The starting design was a 124-residue nanobody modelled against a bacterial SHSP domain-containing protein, with its CDR3 loop lying along one of the target's strands. No experiment entered into this account: the structures and the effects on binding were all predicted by computation.

Target sequence: MNELSIEKRKLAAELCSCVDDEKSSIHLEFTIPGVKKEDIDLKLNNDGFSLKAEKNDAEYVSTGTFCCPVEIEKTEANYENGLLLINIPLKDPWENAYNVTIH

Starting nanobody: QVQLVESGGGLVQAGGSLRLSCAASRRDSNIYFMAWFRQAPGKEREFVAKINWFGGRTTYGDSVKGRFTISRDKGKNTVYLQMDSLKPEDTAVYYCAAIRGPVDTGEPEDYDYWGQGTQVTVSS

This is the structural model for those sequences.
Amino acid sequence: MNELSIEKRKLAAELCSCVDDEKSSIHLEFTIPGVKKEDIDLKLNNDGFSLKAEKNDAEYVSTGTFCCPVEIEKTEANYENGLLLINIPLKDPWENAYNVTIH
Amino acid sequence: QVQLVESGGGLVQAGGSLRLSCAASRRDSNIYFMAWFRQAPGKEREFVAKINWFGGRTTYGDSVKGRFTISRDKGKNTVYLQMDSLKPEDTAVYYCAAIRGPVDTGEPEDYDYWGQGTQVTVSS
């Protein structure tokens, strides 16, 4: 056997998700104990997310899709003590609405 | 507290069609995804089809693309699976499932509600 490197064990990151009562944003909560903030790679697009988070002996991996259109550029993420909290605003369907004149 | 009840299963000849229904016992505005899974004897549960409840976007497993169609009726809190061009390998217990939340990771563990299943048997 000539294995000079060992691939890290892949772990599913535990995820809790919800939409707030006002239906204005998606809240994600990843539990990734033992990961340092600088080792978190979180990417979003309009359709979903990709999370990779390394620690010494393992790598947390999670991907998923969103129910609803999101404002990815307004996303906020905070990390503390193994808990990654993400707030993803939903697009306002009326933001660019056209006012129809009624005659 | 939401119960999912499947119906429409049965015995059908290869090449035939069936339509499954899954009715939810009540409206739950936090159900954003509903799906069909299936499990054949001795095999792991397999993803079949998924629908985004409000937007209507659908996703299919590779083994059923082009043959199966998922749809929903919001007024009846019901999701359907139209199964065409059935093959013996489609024989399984079919389960309806729902995600109570805004994210689907593609894993069965995401699903909060499961039905009891309905048997589909395709004979050659």

Residues are numbered sequentially along each chain, not by an antibody scheme. In CDR3, Pro102 and Asp104 formed backbone hydrogen bonds with the target's Cys67 and Thr65, while the side chains of Pro102 and Val103 rested on a largely nonpolar surface. From CDR1, Tyr32 and Phe33 closed around target Cys67, and Ser29 reached target Lys23. From CDR2, Asn52 and Arg57 bonded to the target backbone at Cys67 and Phe66. Each variant was made from the current lead, initially this design, and compared with it.

The first variant combined V103F, D104S and E107P in CDR3. Val103 had packed against the target's Leu15, Ser17, Phe49 and Phe66, Asp104 had bonded to target Thr65, and Glu107 had no lasting partner. The change seemed to hurt predicted binding badly, and no reliable pose emerged. Phenylalanine may have been too large for the valine's site, though the three effects could not be separated.

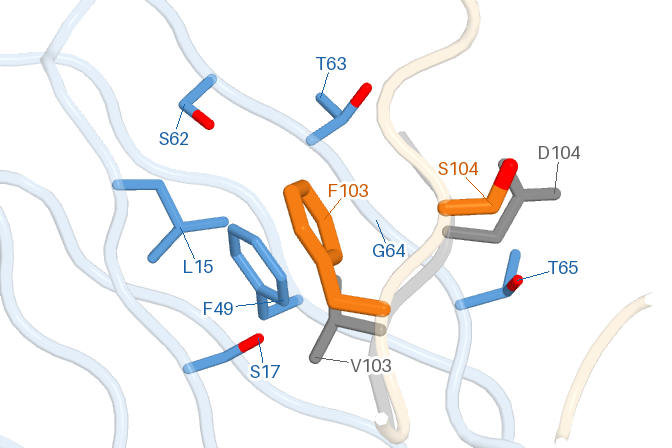
V103F and D104S near target Leu15, Phe49 and Thr65, with old side chains in gray, new ones in orange and target residues in blue. These views use one predicted model apiece and draw its polar contacts as dashes; the description keeps to bonds found in a majority of the models.

Next came V103Q alone, at the same valine beside target Leu15, Phe49 and Phe66. It greatly worsened predicted binding and left the complex without a dependable model. A longer, polar side chain would probably give up water among these nonpolar groups without finding hydrogen bonds in return.

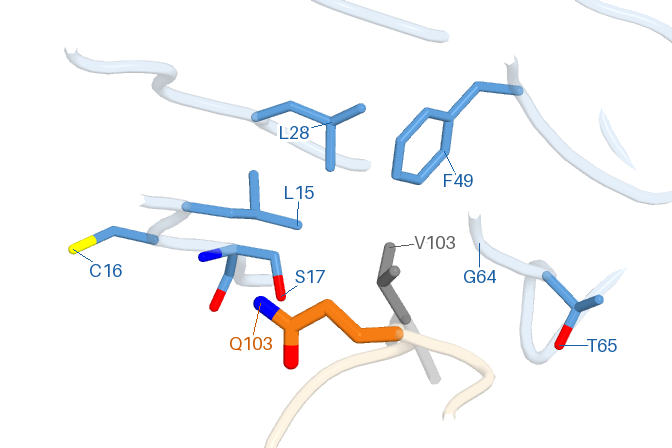
V103Q overlaid on the earlier pose, near target Leu15, Leu28 and Phe49.

N52Y and G55S were made together in CDR2, where Asn52 had bonded to the backbone of target Cys67 and Gly55 had no steady contact. The predicted affinity exceeded that of the starting design, and the pair was carried forward. Tyr52 hydrogen-bonded to target Thr65 and packed against Phe66 and Cys67, while Ser55 stayed clear. The added packing was a plausible cause, although neither replacement was tested alone.

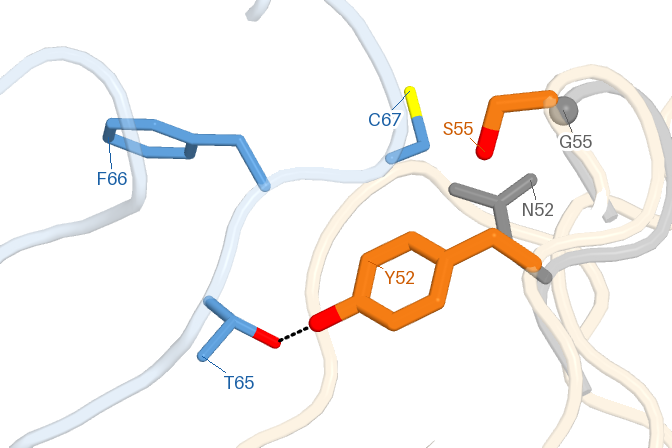
N52Y and G55S beside target Thr65, Phe66 and Cys67.

Y52I then exchanged that tyrosine, with its bond to target Thr65, for a branched hydrocarbon. The prediction indicated little or no effect on affinity, so the current lead stood. Ile52 packed only on target Cys67; the binder's Phe33 gained contact with target Thr65, and Pro102 lost its packing on Cys67. The tyrosine's hydrogen bond was apparently dispensable.

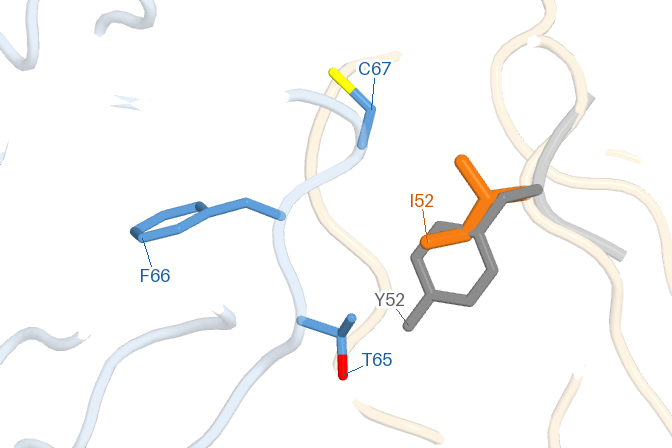
Y52I beside target Thr65, Phe66 and Cys67.

Y52A cut the same tyrosine, which lay against target Phe66 and Cys67, back to a methyl group. This seemed to do essentially nothing to predicted binding, and Tyr52 was kept. Alanine only grazed target Cys67, but the binder's Arg57 regained its bond to the backbone of target Phe66, perhaps in compensation. Bulk at position 52 was evidently not required.

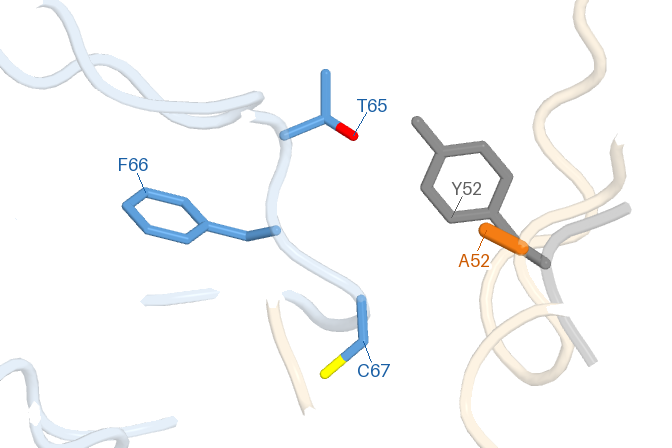
Y52A beside target Thr65, Phe66 and Cys67.

Another variant paired F33Q with T105Y. In the current lead, Phe33 packed on target Phe66 and Cys67, and Thr105 brushed target Leu15, Thr63 and Gly64. Predicted binding deteriorated sharply, with no trustworthy placement of the nanobody. Loss of the aromatic ring at 33, crowding at 105, or both could have been responsible.

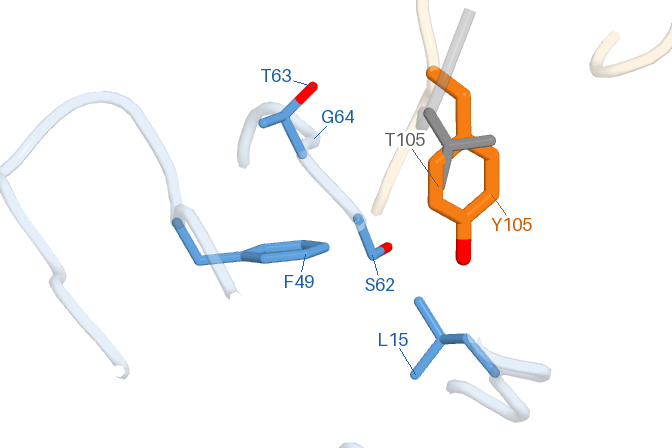
T105Y near target Leu15, Phe49, Thr63 and Gly64.

Y32R altered a CDR1 tyrosine that packed on target Val19, Cys67 and Cys68 and hydrogen-bonded to Lys23. The computed affinity trailed that of the current lead. Arginine still lay against Val19 and Cys67 but lost the other two partners, and the binder's Pro102 no longer packed on Cys67. A flexible cation was probably a poor substitute for a flat ring, particularly next to a lysine.

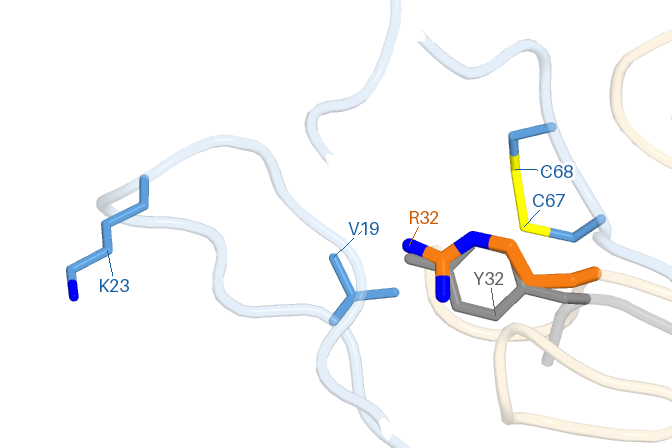
Y32R among target Val19, Lys23, Cys67 and Cys68.

F33I, R57K and D104N touched all three loops. Phe33 had rested on target Phe66 and Cys67, Arg57 had formed a salt bridge with target Asp47, and Asp104 had paired with the backbone of target Thr65. The prediction signalled a large loss of affinity and offered no credible pose. Each replacement kept some of the old chemistry, yet together they were not tolerated, and the cause remained unresolved.

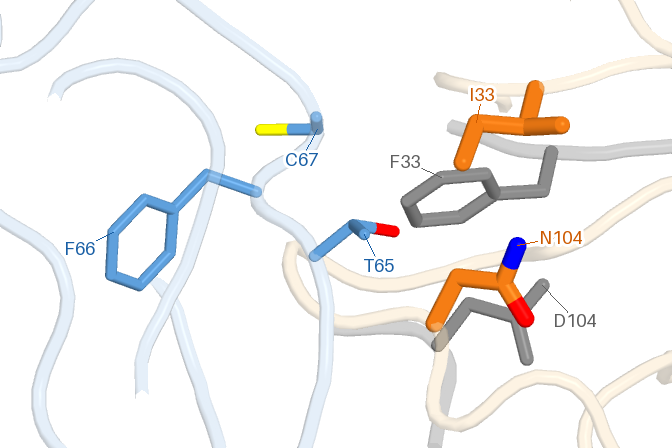
D104N and F33I near target Thr65, Phe66 and Cys67.

Y52H and R57G replaced the tyrosine over target Thr65 to Cys67 and the arginine paired with target Asp47. The change seemed to damage predicted binding severely, and the docking became uncertain. Glycine could form no salt bridge and may have loosened the loop, while the polar histidine may have suited its site poorly.

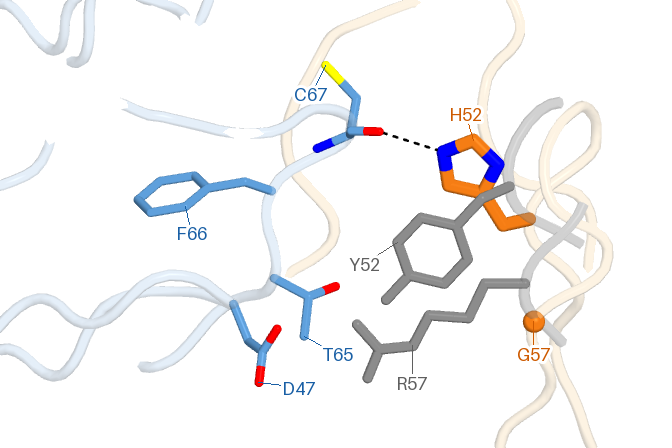
Y52H and R57G near target Asp47, Thr65, Phe66 and Cys67.

Y32R was then combined with F33Y, altering both CDR1 rings that flanked target Cys67. The pair weakened predicted binding drastically, and no convincing complex was obtained. Because Y32R alone had cost less and retained a pose, the extra hydroxyl at 33 probably added to the harm, at least in that setting.

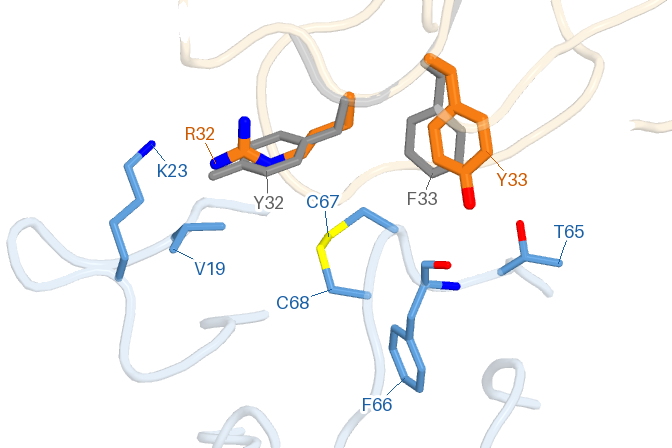
Y32R and F33Y overlaid on the earlier pose, near target Val19, Lys23, Phe66 and Cys67.

E107R reversed the charge of a CDR3 residue that had no steady contact with the target. The modelled affinity surpassed that of the current lead, and this variant took its place. Arg107 made only glancing contact with target Ala12 and Ala13, too little to explain the gain.

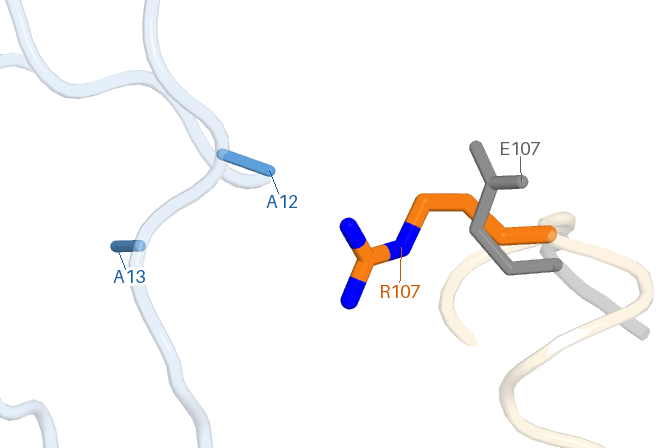
E107R near target Ala12 and Ala13.

Y52Q revisited the tyrosine, which in this lead bonded to target Thr65 and packed on Cys67. The prediction pointed to a steep fall in affinity. Gln52 bonded to the backbone of target Phe66 but no longer packed on Cys67. Since isoleucine and even alanine had been tolerated, the likelier problem was a polar amide at this spot, rather than the missing ring.

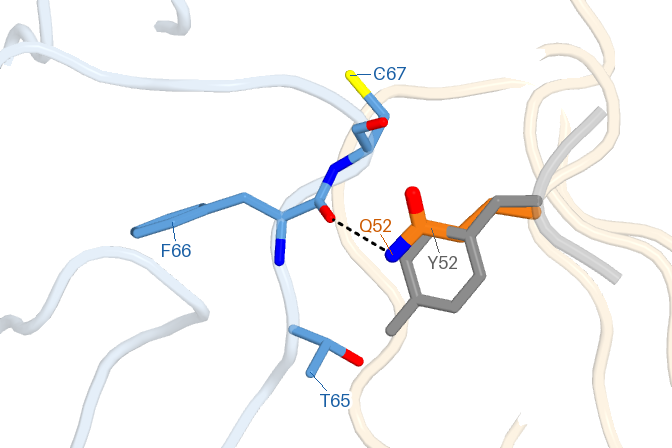
Y52Q beside target Thr65, Phe66 and Cys67.

S29D, D104S and P108E were introduced together. Ser29 had lightly touched target Lys23, Asp104 had paired with the backbone of target Thr65, and Pro108 had no regular partner. The change seemed to help predicted binding, and all three were retained. Ser104 kept the backbone bond, Asp29 remained in light contact with Lys23, Glu108 stayed free, and the binder's Lys50 lost a bond to target Thr65. Attraction between Asp29 and Lys23 may have contributed, but the contacts gave no clear explanation. The result also made D104S a less likely cause of the first variant's loss.

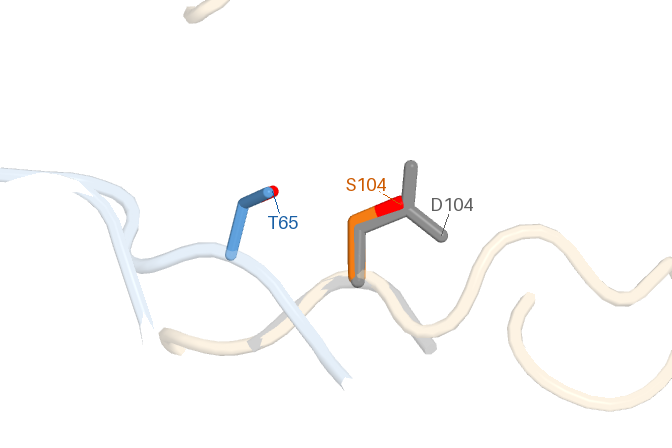
D104S beside target Thr65.

F54N replaced a CDR2 phenylalanine that had no consistent contact with the target. It improved predicted binding, and the variant became the current lead. Asn54 just reached target Cys68. So faint a contact explained little, though an unused hydrophobic ring had given way to a group better suited to water.

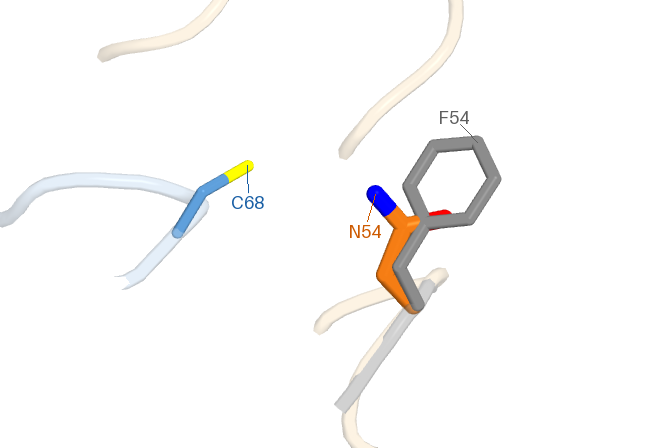
F54N near target Cys68.

S104Q lengthened the residue whose backbone paired with target Thr65. The predicted affinity fell far short of the current lead's, and no pose could be trusted. Aspartate and serine had both supported the pairing, so the longer glutamine may have crowded the site or disturbed the loop's shape.

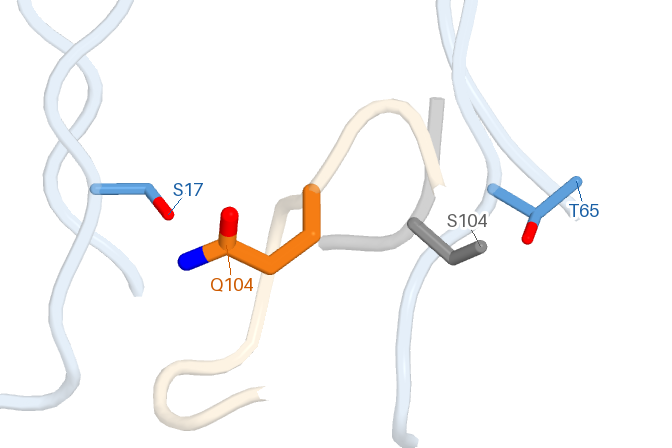
S104Q overlaid on the earlier pose, near target Ser17 and Thr65.

Y32V, P102V and S104D were combined in one variant. Tyr32 had contacted target Val19, Lys23, Cys67 and Cys68, and Ser104 had paired with target Thr65. Pro102 had packed on target Ser17, Cys18, Val19, Ile26 and Cys67 while bonding to the Cys67 backbone. The prediction warned of a major loss of affinity, without a well-defined pose. Aspartate at 104 had served earlier leads, so suspicion fell mainly on the loss of the tyrosine ring and the rigid proline.

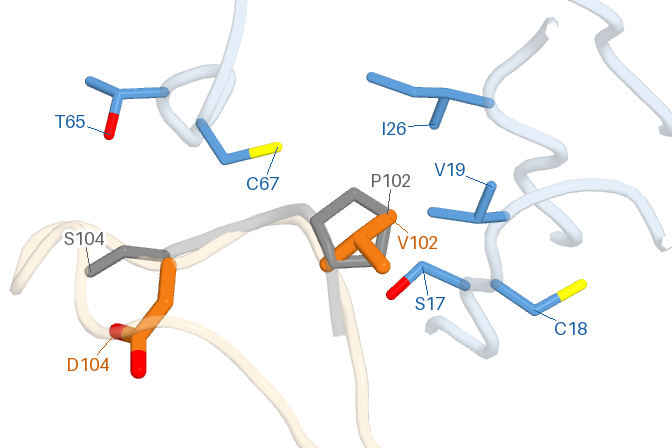
P102V and S104D near target Ser17, Val19, Ile26, Thr65 and Cys67.

The best design overall was the lead established by F54N, carrying S29D, N52Y, F54N, G55S, D104S, E107R and P108E. Its interface was modelled with confidence, and its predicted binding was far better than that of the start.

Final nanobody: QVQLVESGGGLVQAGGSLRLSCAASRRDDNIYFMAWFRQAPGKEREFVAKIYWNSGRTTYGDSVKGRFTISRDKGKNTVYLQMDSLKPEDTAVYYCAAIRGPVSTGREEDYDYWGQGTQVTVSS

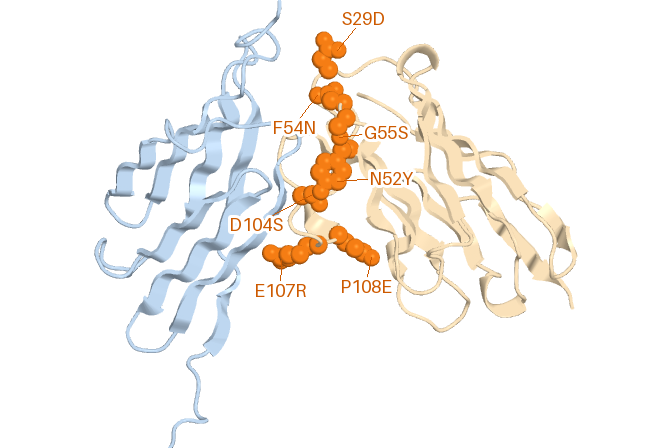
The final complex, with the target in pale blue, the binder in pale orange and side chains that differ from the start as orange spheres.

For this target, the predictions favored a CDR3 that paired its backbone with target Thr65 and Cys67. They favored keeping Pro102 against target Val19 and Ile26, the compact, nonpolar Val103 against target Phe49 and Phe66, and a short side chain such as serine at 104. In CDR1 they favored Tyr32, reaching target Lys23, and Phe33 on target Cys67, although Phe33 and Pro102 were never replaced alone. Binder position 52 accepted tyrosine, isoleucine or alanine, and the periphery offered room for gains with Asn54 and Arg107. The predictions argued against glutamine at 52, 103 or 104, arginine at 32, and combined changes that disturbed the residues gathered around target Cys67.